Researcher: The target is a DUF2922 domain-containing protein from Thermoanaerobacteraceae.

Target sequence: MAVQLQMNFKNKLGSNFRINVDNALETLTDDQVKTAMETIISKNIFDTSGGELVEAVSASLVSTTEKEFAVK

Starting minibinder: MKIDYLEVNISVDGGYLYLEFRFRSSDDRKEYAFVLRMSDDEVRITPLSEEEEENPLLITLKLLIALAGSKAFKRLLEFIEELQ

Predicted structure:
């Protein structure tokens, strides 16, 4: 099962910007994720259409499960 | 982390910009690879490292930090932004 880390930020203009990391470990801790998001902001690597990333908003581990219904 | 070399492959597909990076770290002499899929409001990072003990988030951070110091990467982002 593939697990993705989704990290949500706000840019300087207040728009949302999401950074996702595939194949994330399910054992990630709050501190590891918080440190990663702070590092991404401080290094200012991404210059989005709304400016630099300025705020860490939220993060979650997401797994996708598919159920196929019999509709024909 | 010091980088011995960096290879970048660029493609566009389905309205997304794909950057495939391959680099070698001089610190541990290991080769790392990952793909960035970029759109206006999202970046998806897919680490391709085969080292089982390496955390994908850590690999991603190592790369992002290395890229932050790269003039070539900065010029690439500026070029891409001018195309839009």
């Amino acid at each position: 099962m593939a697990v993705q880390l989704q990290m949500n930020f706000k840019n300087k203009l207040g728009s949302n910007f999401r950074i996702n990391v595939d194949n994330a470990l399910e054992t990630l801790t709050d501190d590891q994720v918080k440190t990663a998001m702070e590092t991404i902001i401080s290094k200012n690597i991404f210059d989005t259409s709304g400016g630099e990333l300025v705020e860490a908003v939220s993060a979650s581990l997401v797994s996708t499960t598919e159920k196929e219904f019999a509709v024909k | 982390m010091k980088i011995d070399y960096l290879e970048v492959n660029i493609s566009v597909d389905g309205g997304y910009l794909y950057l495939e990076f391959r680099f070698r770290s001089s610190d541990d002499r290991k080769e790392y690879a990952f793909v960035l899929r970029m759109s206006d409001d999202e970046v998806r990072i897919t680490p391709l490292s085969e080292e089982e003990e390496e955390n994908p988030l850590l690999i991603t951070l190592k790369l992002l930090i290395a890229l932050a110091g790269s003039k070539a990467f900065k010029r690439l982002l500026e070029f891409i932004e001018e195309l839009q």

Modeller: Every structure and outcome here comes from computational prediction, not measurement.

Researcher: What do the binder changes S25D, I65E and L77Q do?

Modeller: S25, on strand 2, has no stable target contact. I65, on helix 1, rests against target T39 and K43, and L77, on helix 2, grazes target I45. Predicted affinity rises sharply, making this the running best. Q77 hydrogen-bonds to the backbone of target I45 and D47 and lies against F46 and D47, while binder E65 and D25 make little or no contact. An amide probably suits this loop's exposed backbone, though the changes aren't tested separately.

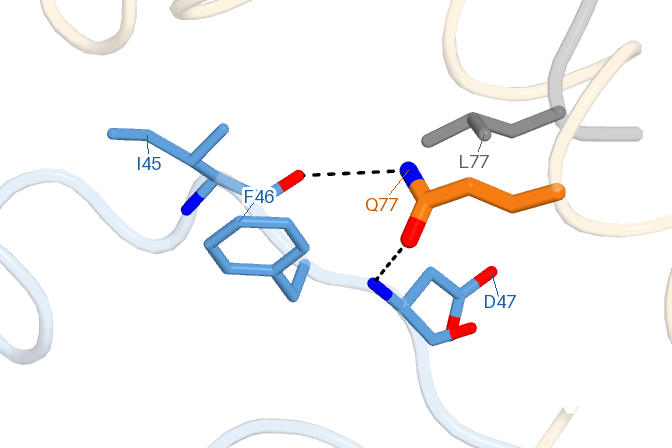
L77Q beside target I45, F46 and D47, with the old side chain gray, the new one orange and target residues blue. The close-ups each come from a single predicted structure, whose polar contacts are dashed; the text follows the consensus of the predictions, so the two can differ.

Researcher: What about L64M, L67D and F73Y?

Modeller: On helix 1, L64 nestles against target I40, I45 and F46, and L67 brushes target I45. F73, on helix 2, meets target I45 and F46. Predicted binding is greatly reduced. M64 keeps only target I45, D67 has no lasting contact, and Y73 keeps both partners. Thinner coverage of this hydrophobic patch, with a charge nearby, may be responsible.

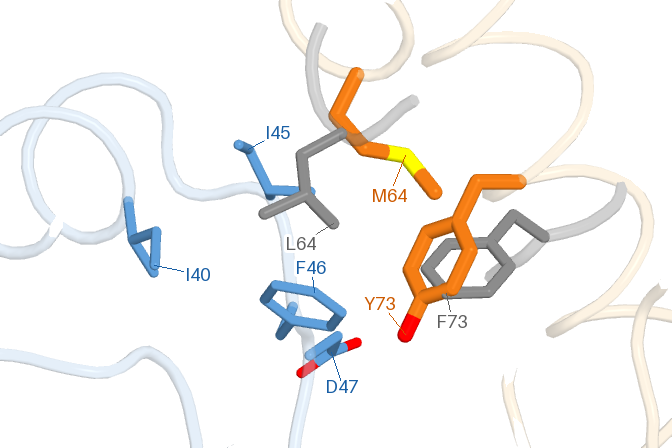
L64M and F73Y with target I40, I45, F46 and D47.

Researcher: And E42W, I45L and E65Q?

Modeller: On strand 4, E42 touches target R18 and hydrogen-bonds to N20, while binder I45 pairs backbones with target N20 and D22. E65 grazes target K43. Predicted affinity falls steeply. The binder cannot be placed reliably, so no contacts explain the loss.

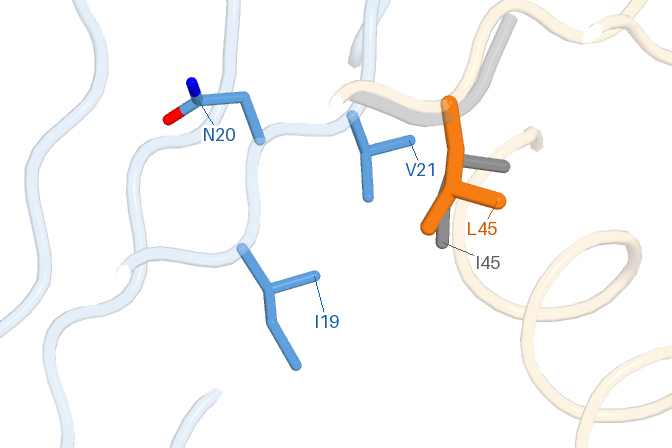
Binder I45L with target I19, N20 and V21.

Researcher: How does R44D fare alone?

Modeller: R44, on strand 4, forms a salt bridge with target D22. Predicted binding is essentially unchanged, so arginine stays. D44 hydrogen-bonds to target N20, perhaps offsetting the lost bridge.

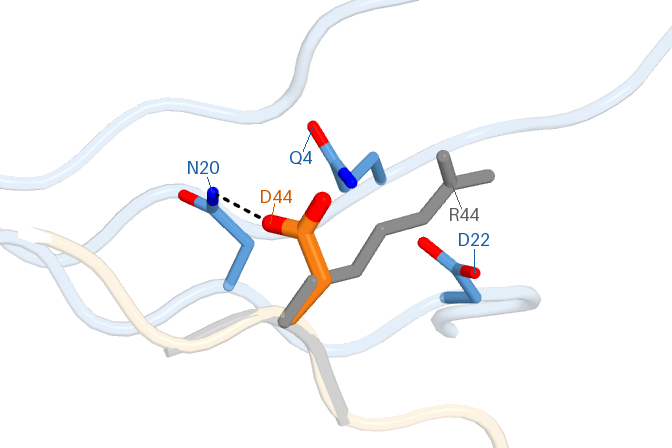
R44D with target Q4, N20 and D22.

Researcher: What happens with P56T?

Modeller: P56, at the start of helix 1, lies against target N23, A24 and L25. Predicted affinity holds about level, and proline stays. T56 touches target N23 and hydrogen-bonds to its backbone, possibly an even trade for proline's broader contact.

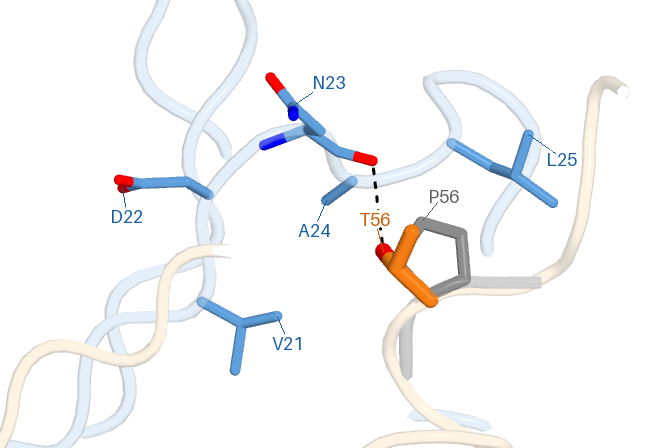
P56T with target residues V21 through L25.

Researcher: Suppose E42S, N55D and Q77M come together.

Modeller: E42 contacts target R18 and N20, the loop residue N55 touches target L25, and Q77 bonds to the backbone of target I45 and D47. Predicted binding is reduced. D55 keeps its contact, but S42 loses the bond to target N20, and M77 disengages. Methionine cannot replace the amide's hydrogen bonds, which is one plausible cause.

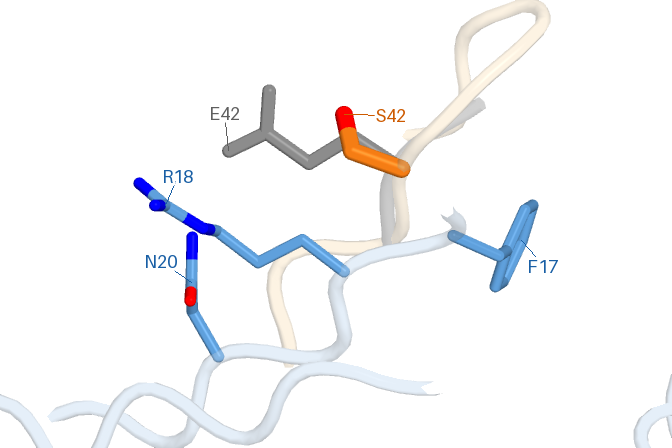
E42S with target F17, R18 and N20.

Researcher: What of E42H, P47L and Q77I?

Modeller: E42 and Q77 start with those same partners, and P47, on strand 4, touches target V21. This trial brings a large fall in predicted affinity. No trustworthy arrangement of the complex emerges, leaving the cause unresolved.

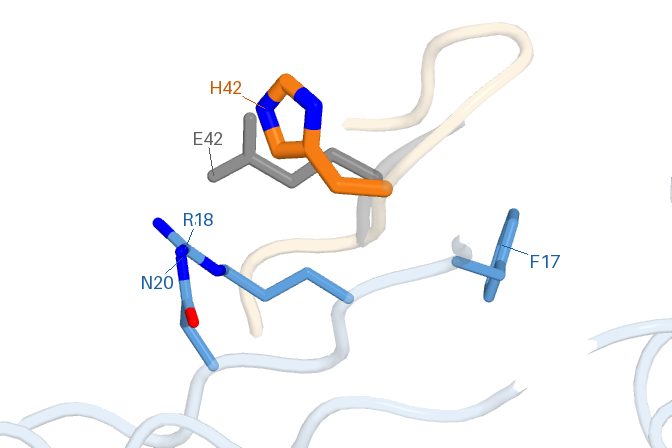
E42H with target F17, R18 and N20.

Researcher: What does E81K do?

Modeller: E81, on helix 2, touches target S49 and hydrogen-bonds to its backbone. Predicted binding is improved, and this becomes the running best. K81 lies along target D47, T48 and S49 and forms a salt bridge with D47, while binder D40 gains hydrogen bonds to target S49. A positive charge likely suits this acidic loop better than a negative one.

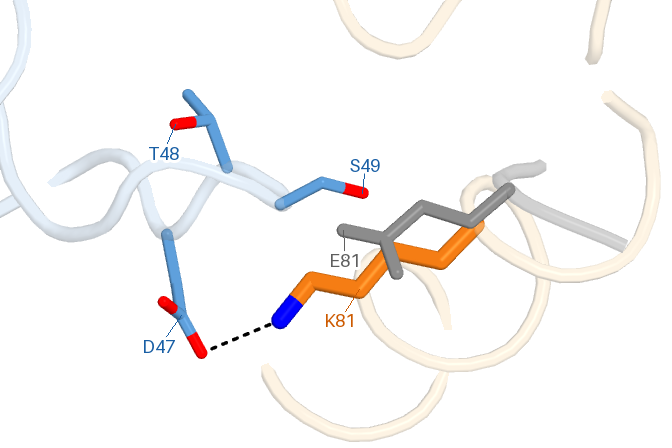
E81K with target D47, T48 and S49.

Researcher: From there, how about D40N, P47R and Q77R?

Modeller: D40, in a loop, bonds to target S49, P47 now touches target D22, and Q77 holds the backbone of target I45 and D47. Predicted affinity falls a long way. N40 only skims target F17 and S49, R47 has no stable partner, and R77 touches target I45 without glutamine's bonds. Losing hydrogen bonds at both ends of the target loop probably contributes.

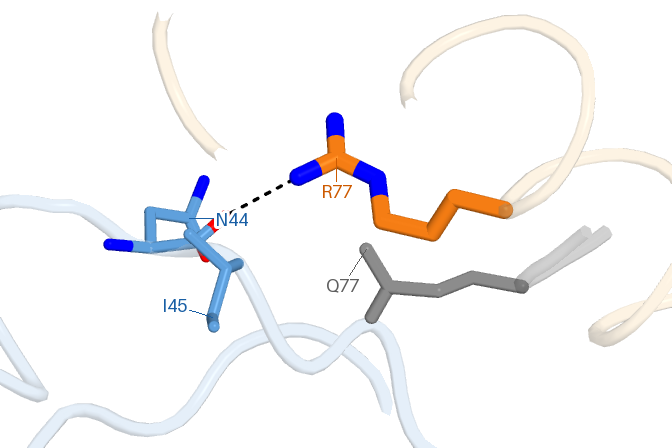
Q77R with target N44 and I45.

Researcher: And R44D combined with T60V and L61I?

Modeller: R44 touches target N20 and bridges to D22. On helix 1, T60 meets target V21, and L61 meets target A36 and I40. Predicted binding is about unchanged, so none is kept. D44 bonds to target N20, V60 only brushes target V21, and I61 adds target T39. Small gains and losses may cancel.

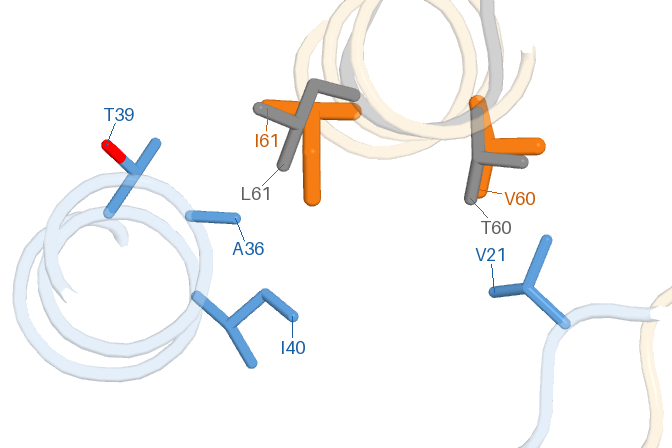
L61I and T60V with target V21, A36, T39 and I40.

Researcher: What follows from T60D, L64D and K81R?

Modeller: T60 touches target V21, L64 covers target I40, I45 and F46, and K81 bridges to target D47. Predicted binding is heavily reduced. The binder sits differently, with D60 grazing target D47 and neither D64 nor R81 in steady contact. The cost of burying carboxylates against hydrophobic residues is a likely reason, though no change is isolated.

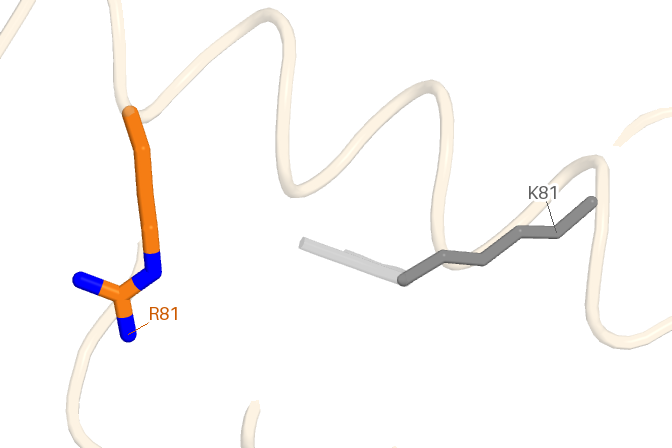
K81R, with no target residue near enough to draw.

Researcher: How about P56L alone?

Modeller: P56 rests against target N23 and L25. Predicted affinity falls sharply. L56 contacts target V21 instead, and binder D40 loses its bonds to target S49. Since threonine is tolerated here, leucine's bulk may be shifting the binder.

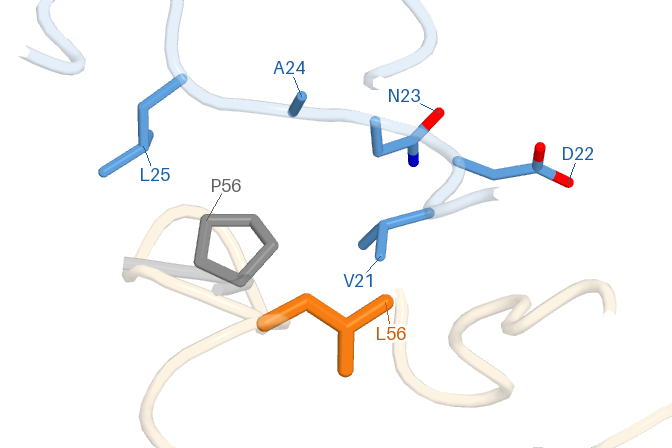
P56L with target residues V21 through L25.

Researcher: What do E53K, P56N and K62A give?

Modeller: P56 has those same partners, while E53, in a loop, and K62, on helix 1, have no steady ones. Predicted affinity rises, and all three enter the running best. N56 hydrogen-bonds to the backbone of target N23, K53 grazes target L25, and A62 stays out of contact. Binder L57 also gains target M7. The new bond may help, but threonine makes one too without benefit, so it can't simply take the credit.

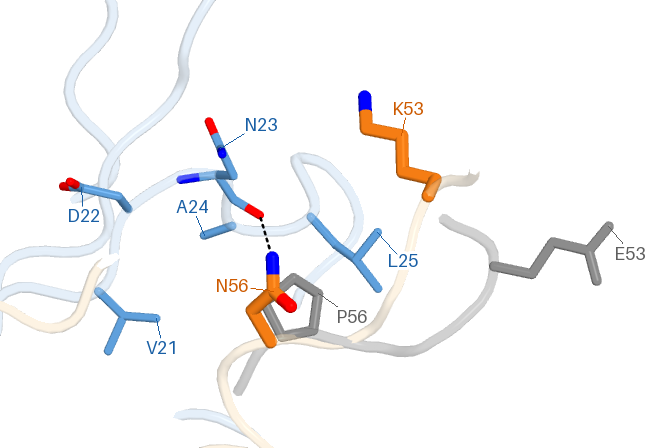
P56N and E53K with target residues V21 through L25.

Researcher: And R44D on this background?

Modeller: R44 still touches target N20 and bridges to D22. Predicted binding is effectively unchanged, and arginine remains. D44 again bonds to target N20, suggesting that either charge can find a partner here.

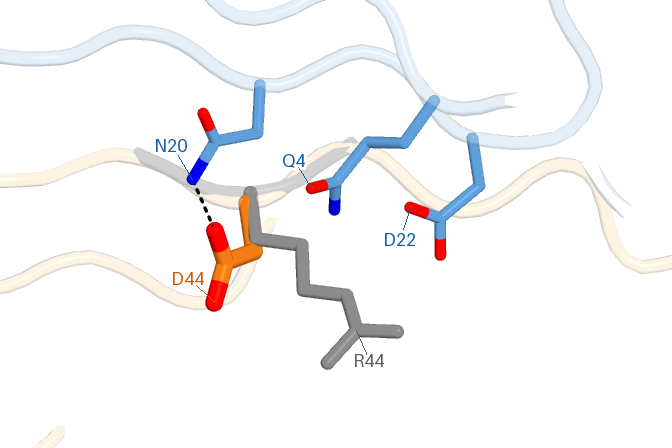
R44D with target Q4, N20 and D22.

Researcher: What about S26I, L61I and S70M?

Modeller: Both serines sit in loops without stable target contact, and L61 meets target A36 and I40. Predicted binding is reduced. I61 adds target T39, while I26 and M70 gain no partners. L61I appears in an earlier neutral trial, so the serine replacements may be responsible, but the contacts don't settle it.

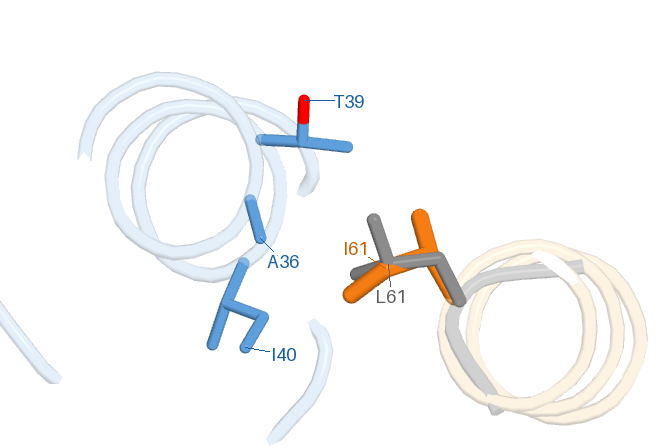
L61I with target A36, T39 and I40.

Researcher: How does E20V fare?

Modeller: Binder E20, on strand 2, makes no lasting target contact. Predicted affinity stays about the same, and the change isn't kept. V20 is also off the interface, which probably explains that.

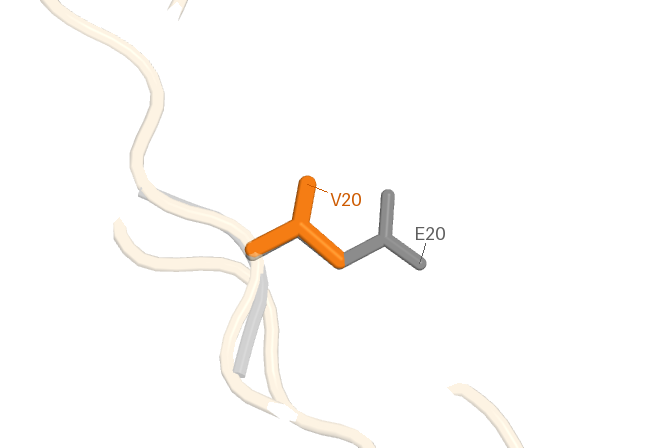
E20V, with no target residue near enough to draw.

Researcher: And K2E, E7R and F79L?

Modeller: These sit in the binder's opening loop, strand 1 and helix 2, none steadily touching the target. Predicted affinity falls, so the running best stands. The replacements don't engage the target either, and the contacts leave the loss unexplained.

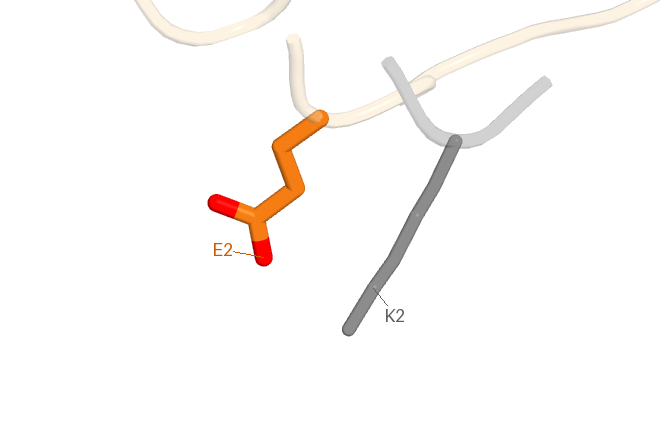
K2E, with no target residue near enough to draw.

Researcher: Which design is best overall?

Modeller: The one carrying S25D, E53K, P56N, K62A, I65E, L77Q and E81K. Its predicted binding is greatly improved over the start, and its interface is modelled with confidence.

Final sequence: MKIDYLEVNISVDGGYLYLEFRFRDSDDRKEYAFVLRMSDDEVRITPLSEEEKENNLLITLALLEALAGSKAFKRLQEFIKELQ

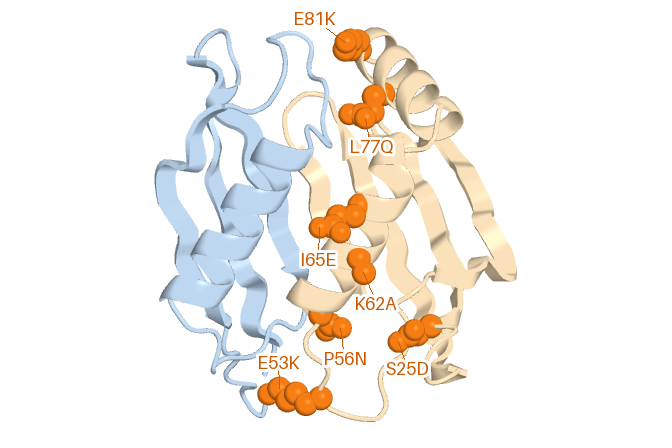
The whole final complex, with the target pale blue, the binder pale orange and side chains that differ from the start as orange spheres.

Researcher: What does this target want from a binder?

Modeller: The predictions favor backbone pairing of binder D41, V43 and I45 with target R18, N20 and D22. Beside that, they favor hydrophobic side chains on helix 1: L57 against target L5, M7, L28 and A36, L61 against target A36 and I40, and L64 against target I45 and F46.

At the target loop from I45 to S49, they also favor polar partners: binder Q77 for backbone hydrogen bonds, K81 for a salt bridge to target D47, and binder D40 for bonds to target S49. Binder position 56 accepts proline or a small polar residue, and position 44 takes arginine or aspartate.

They argue against leucine at binder position 56. Less certainly, because those changes come in groups, they also disfavor acidic residues at 60, 64 and 67, and replacing binder E42 or Q77.